# Designing a minibinder against fructose-bisphosphatase

The target is fructose-bisphosphatase from Pentapetalae, a group of flowering plants; the sequence used may cover just one domain.

Target sequence: MYGEFVLTQENMQTPKAGKIYAFNEGNYQLWDDNLKKYIDDLKDPGPSGKPYSARYIGSLVGDFHRTLLYGGIYGYPRDKKSKNGKLRLLYECAPMSFIVEQAGGKGSDERQRVLDITPTEIHQRVPLYIGSVEEVEKLEKYLA

The site is a largely hydrophobic helical surface with a loop alongside it. The binder is a 64-residue helical miniprotein.

Starting binder: MSSEEIKIFLEAVFFFMEFEESENWREIKKDTIEILEYLLKKAKNEFVKQIIELMIKEVKEKNQ

This is the structural model for those sequences.
Amino acid sequence: MYGEFVLTQENMQTPKAGKIYAFNEGNYQLWDDNLKKYIDDLKDPGPSGKPYSARYIGSLVGDFHRTLLYGGIYGYPRDKKSKNGKLRLLYECAPMSFIVEQAGGKGSDERQRVLDITPTEIHQRVPLYIGSVEEVEKLEKYLA
Amino acid sequence: MSSEEIKIFLEAVFFFMEFEESENWREIKKDTIEILEYLLKKAKNEFVKQIIELMIKEVKEKNQ
């Protein structure tokens, strides 16, 4: 239940950065080129860079909890089959954004804070990127 | 966003979800609107207010 999860995370602070990414890479070929490049660069940042660790459980709550504790970024992107993503603003994106912001992180739909979205439909879907502020902002620059 | 605002939002989601899943939605419609209107009056965050307003609209417009 989100309520119990919120209570246990009230005093939690997410690191401002972290070299962990959590994306379902089984969907890589469905992603836009700029998202592919973002992920490719995390894996191979050049001779002086340190590659990110991939961690993807495939459980939304589990991947989110790890991201809150250790920092990094979790993403559920839009793609060629799901142009607005599959997560719902009401039931997934907004609750998780409230929690991550309480912990000092960021929740983004790639273009803006999730919590700055003007809701237009009760079941609308949006893409979701949550985690450490620096990691979400890095992704936003690639997807701009 | 305060813990109180998060709680208001989650309560609204809970009651709206119960309405959406109810076979007897006609019987609980009025109570659902009253609860959501009460939560709207308590909400201070703009996103929370906007989503509750959309919930109320959805509940009021359900016909079938």

On the target, L89, L90, Y91, A94, P95 and F98 line the helical surface, while P119 through H123 lie in the loop. The binder meets them mainly with helices 1 and 3.

All structures are predicted, and each outcome reflects a computed assessment of the interface rather than a measurement. Each candidate is made from and compared with the reference, the best design so far.

## 1. F9->V/L54->F

With F9->V/L54->F, the candidate ranks far lower than the starting design. In the reference, binder F9 on helix 1 rests against target L90, A94, P95 and F98, and binder L54 on helix 3 follows the target loop from P119 to I122. The candidate cannot be placed reliably. Valine may underfill the first site, or phenylalanine may crowd the second.

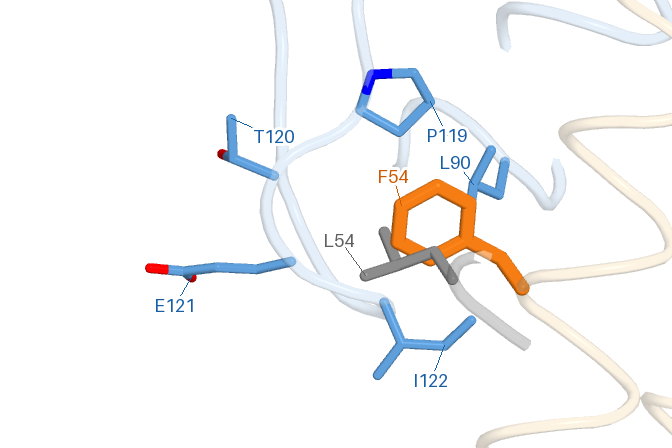
Binder L54->F, with the old side chain in gray, the new one in orange, and target L90 and P119 through I122 in blue. Dashes in these pictures mark polar contacts in a single prediction; some don't hold up in repeat predictions, and the text doesn't count them.

## 2. L10->M/E34->K

The modelled interaction gets stronger with L10->M/E34->K, and this candidate becomes the reference. On helix 1, binder L10 touches target Y2, whereas M10 also reaches target V6 and P95. Binder position 34, on helix 2, makes no lasting contact with either side chain. Methionine's longer, flexible chain is the likelier cause, although neither replacement is tested alone.

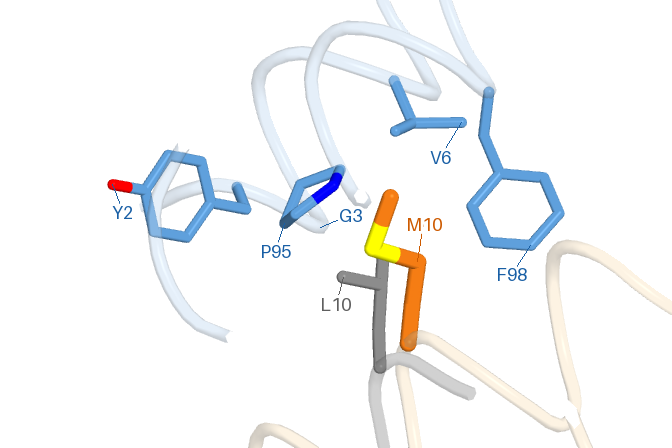
Binder L10->M beside target Y2, V6, P95 and F98.

## 3. F9->L/V48->L

F9->L/V48->L ranks far below the reference. The contacts of binder F9 with the target's helical surface, and of binder V48 on helix 3 with target F98, give way to an uncertain binding arrangement. Both positions stay hydrophobic, which suggests that shape matters at one or both.

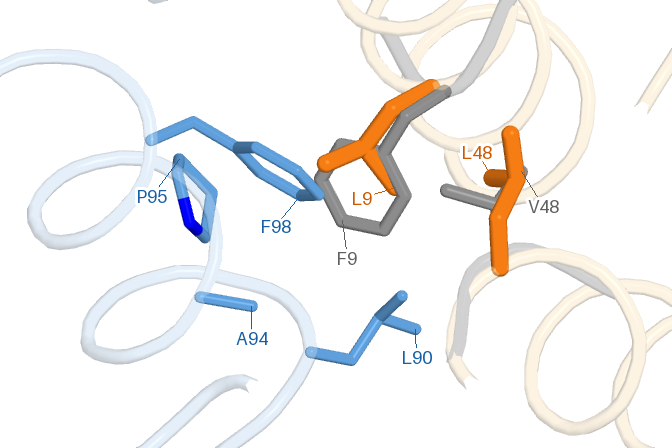
Binder F9->L/V48->L, laid onto the earlier pose, with target L90, A94, P95 and F98.

## 4. M17->R

The single replacement M17->R ranks higher and is carried forward. Both side chains lie against target Y91 from helix 1, but arginine also brings its positive charge near target R88. That would ordinarily be unfavorable, so the contacts do not explain the gain.

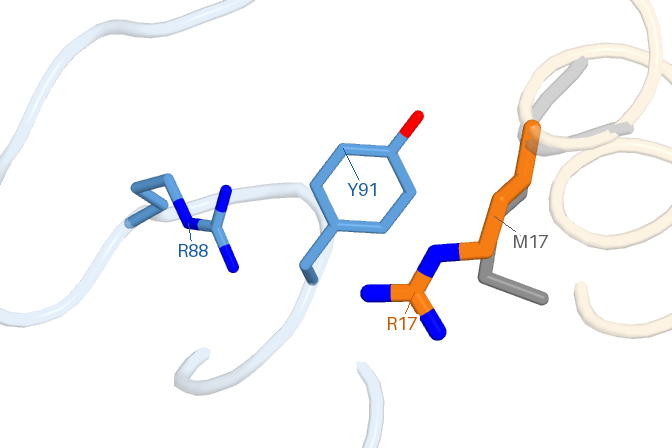
Binder M17->R near target R88 and Y91.

## 5. R17->Q/Q50->L

R17->Q/Q50->L leaves the ranking essentially unchanged, and the reference stays. Binder Q17 keeps the contact with target Y91 and removes the like-charge pairing with target R88. On helix 3, binder L50 touches target P119 as glutamine does, and binder I51 gains a contact with target I122. Unless the replacements offset each other, position 17 does not seem to need a charge.

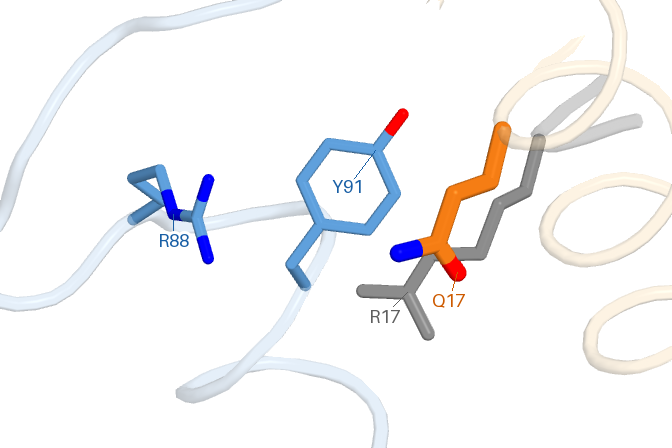
Binder R17->Q with target R88 and Y91.

## 6. F9->M

On its own, F9->M makes the modelled interaction much weaker. Without the binder's ring against target L90, A94, P95 and F98, no dependable pose emerges. Methionine is hydrophobic too, so this patch probably needs the broad, rigid face of phenylalanine. Losing F9 could likewise account for candidates 1 and 3.

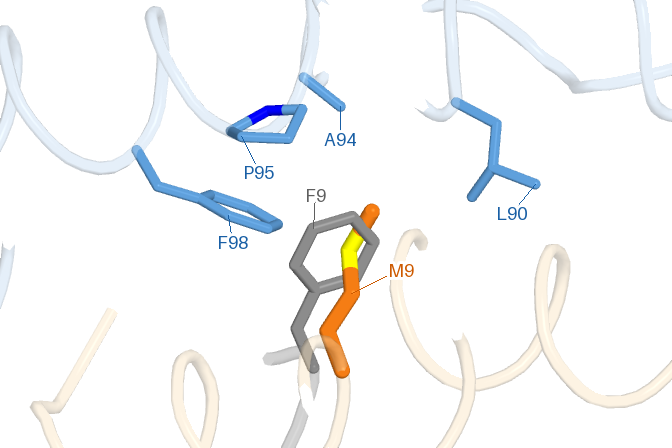
Binder F9->M among target L90, A94, P95 and F98.

## 7. M1->V/R17->V

The candidate carrying M1->V/R17->V ranks much lower. At the binder's N-terminus, V1 still touches target F98 and adds a backbone hydrogen bond to target Q102, while binder V17 still meets target Y91. These contacts offer no clear reason for the drop. One possibility is that beta-branched valine suits helix 1 less well than methionine, arginine or glutamine at position 17.

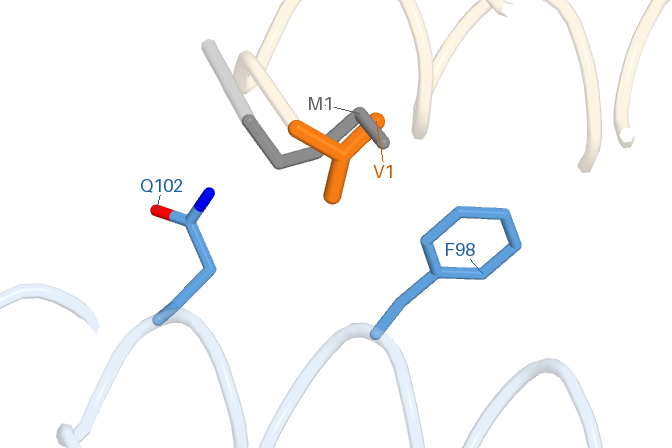
Binder M1->V next to target F98 and Q102.

## 8. M1->L/F9->A/E20->R

M1->L/F9->A/E20->R sharply weakens the modelled interaction. In the reference, binder M1 touches target F98, binder F9 covers the hydrophobic patch, and binder E20 on helix 1 hydrogen-bonds to target Y91 and H123. The candidate's placement is uncertain. Removing the F9 ring may be enough to explain this, so little can be concluded about the other replacements.

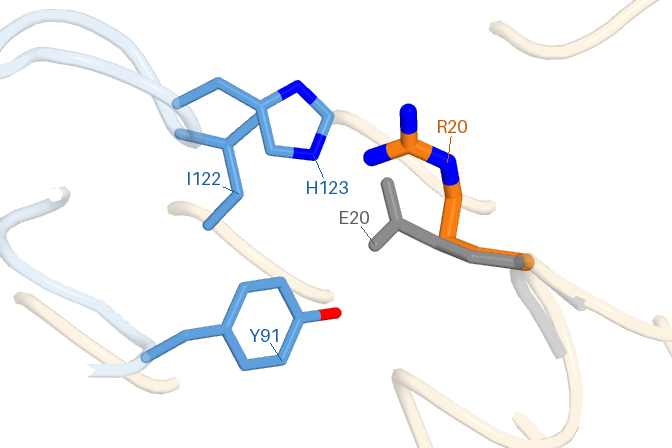
Binder E20->R, superimposed on the earlier pose, with target Y91, I122 and H123.

## 9. M10->P/F47->I

A far lower rank follows M10->P/F47->I. Binder M10 contacts target P95 in the reference, and binder F47 on helix 3 nestles among target L89, A94, F98, L115 and P119. The candidate yields no trustworthy complex. Proline may disrupt helix 1, and isoleucine may fail to fill the space left by the ring.

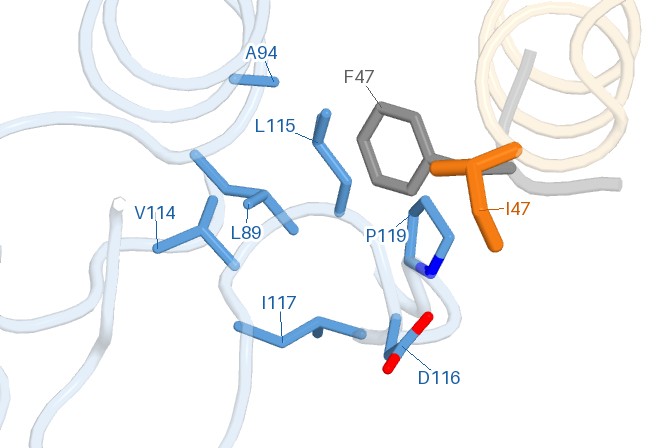
Binder F47->I with target L89, A94, L115 and P119.

## 10. E20->D/Q50->Y

With E20->D/Q50->Y, the modelled interaction gets much weaker. The binder sits differently: in place of E20's hydrogen bonds to target Y91 and H123, its D20 forms a salt bridge with target R88 and approaches the like charge of target E92. Binder Y50 loses the contact that glutamine makes with target P119. Aspartate may be too short for the original hydrogen bonds, though the bulky tyrosine could also drive the shift.

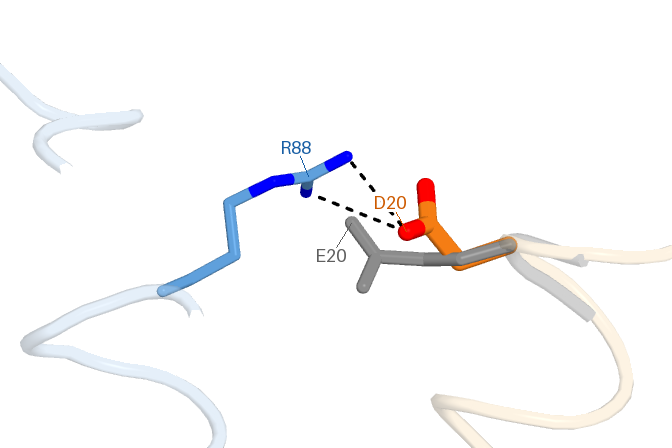
Binder E20->D near target R88, with the old binder laid onto the new pose.

## 11. F47->Q

F47->Q alone ranks far lower. A polar amide replaces the binder ring that lies between the target's helical surface and its L115 and P119, and the prediction no longer settles on a pose. Together with candidate 9, this suggests that the site needs a large hydrophobic side chain, perhaps specifically an aromatic one.

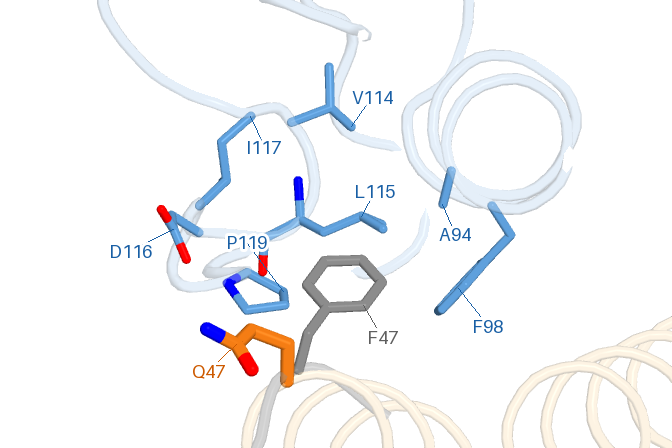
Binder F47->Q, laid onto the earlier pose, among target A94, F98, L115 and P119.

## 12. S3->K/E20->R/Q50->F

The combination S3->K/E20->R/Q50->F falls far below the reference. There, binder S3 on helix 1 only grazes target E10 and Q102, binder E20 bonds to target Y91 and H123, and binder Q50 touches target P119. No reliable arrangement is found for the candidate. Every candidate that replaces E20 fares poorly, which points to its hydrogen bonds, but each also carries other replacements.

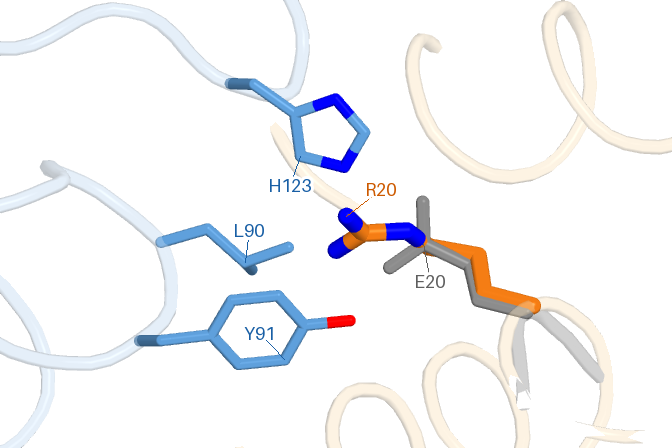
Binder E20->R, overlaid on the earlier pose, beside target L90, Y91 and H123.

## 13. F16->L/V48->L

F16->L/V48->L greatly weakens the modelled interaction. Binder F16 on helix 1 spans target L90 and I122 in the reference, and binder V48 meets target F98; the candidate's pose is unresolved. Leucine may be too small at 16 or too large at 48. V48->L also appears in candidate 3, but is never isolated.

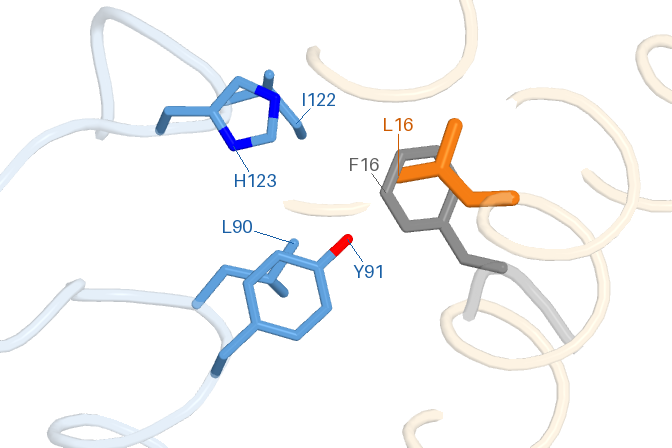
Binder F16->L with target L90, Y91, I122 and H123.

## 14. I6->G/N45->M

I6->G/N45->M ranks higher and becomes the reference. On helix 1, binder I6 contacts target V6, F98 and Q102, whereas glycine only brushes F98. Binder loop position 45, previously without a stable contact, now lays methionine against target F98 and L115, and binder F47 loses its contact with target F98. The new hydrophobic packing plausibly outweighs these losses, though the replacements' separate effects are unknown.

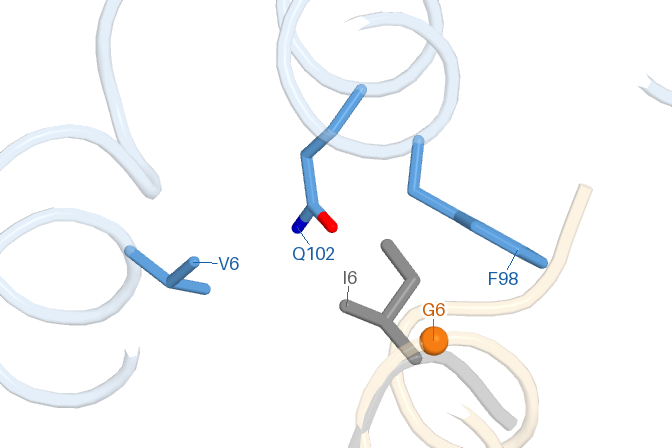
Binder I6->G facing target V6, F98 and Q102.

## 15. M1->S/F16->Y/I51->A

The modelled interaction gets stronger with M1->S/F16->Y/I51->A, and all three replacements are kept. Binder S1 gives up the contact with target F98, and binder Y16 retains target I122 but not L90. On helix 3, binder I51 rests on target P119, while alanine only skims target L90 and P119.

Elsewhere, binder F47 regains target F98, binder L54 gains target T120, and binder M55 loses target L90. A smaller residue at 51 may let helix 3 settle differently against the target.

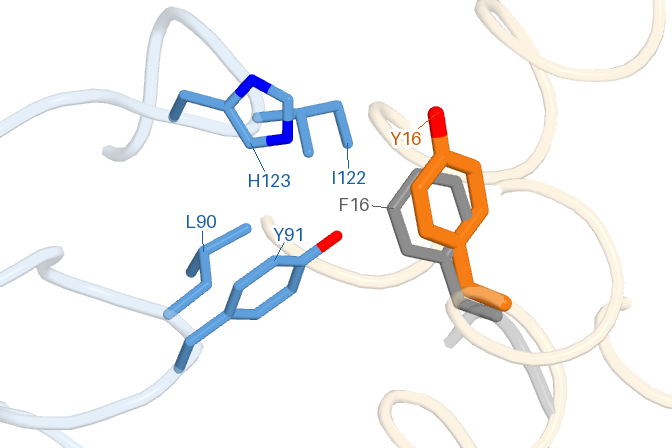
Binder F16->Y beside target L90, Y91, I122 and H123.

## 16. Y16->F

The reversal Y16->F ranks about level with the reference, which keeps Y16. Either ring lies against target I122, so the hydroxyl appears to add little. The gain in candidate 15 therefore probably comes from M1->S, I51->A or both.

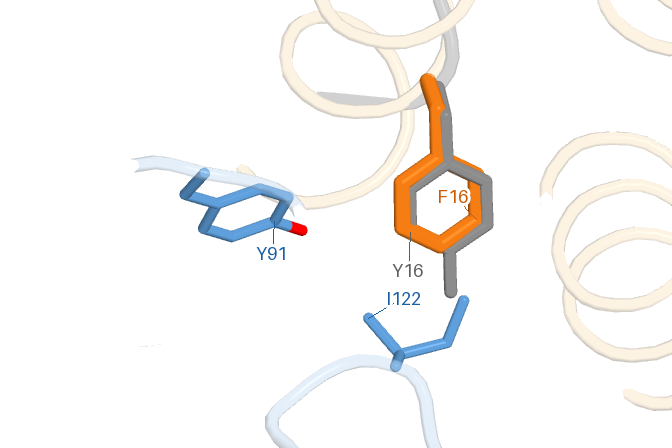
Binder Y16->F with target Y91 and I122.

## The resulting design

Candidate 15 is the best overall and ranks far higher than the start, with a confidently predicted interface. It carries M1->S/I6->G/L10->M/F16->Y/M17->R/E34->K/N45->M/I51->A.

Final binder: SSSEEGKIFMEAVFFYREFEESENWREIKKDTIKILEYLLKKAKMEFVKQAIELMIKEVKEKNQ

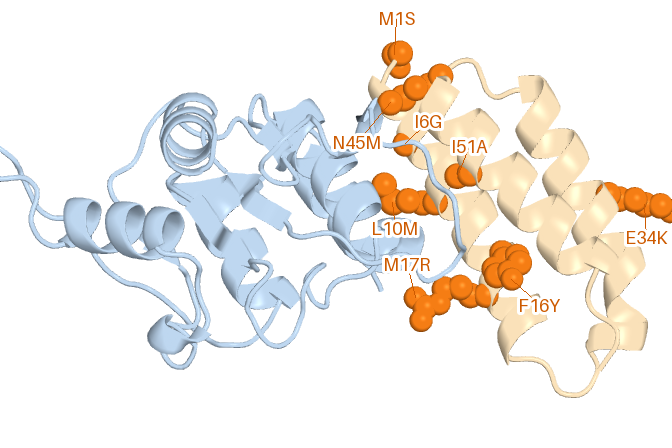
The whole final complex, with the target in pale blue, the binder in pale orange, and side chains that differ from the start as orange spheres.

## What this target wants from a binder

The predictions most clearly favor phenylalanine at binder positions 9 and 47. The first covers target L90, A94, P95 and F98, and the second links that surface to target L115 and P119. Around them, the higher-ranking designs place flexible hydrophobic side chains: binder M10 against target V6 and P95, and binder M45 against target F98 and L115.

Toward the target loop, the favored binder has phenylalanine or tyrosine at 16 against target I122, leucine at 54 along the loop, and glutamate at 20 to hydrogen-bond with target Y91 and H123. Binder position 17 favors arginine over methionine beside target Y91, and glutamine appears comparable to arginine. Small residues are accommodated at binder positions 1, 6 and 51.

The predictions argue against removing the ring at binder position 9 or 47. With less certainty, because these replacements come in combinations, they also disfavor replacing binder E20, enlarging V48 or L54, losing the ring at 16, and putting proline at 10 or valine at 17.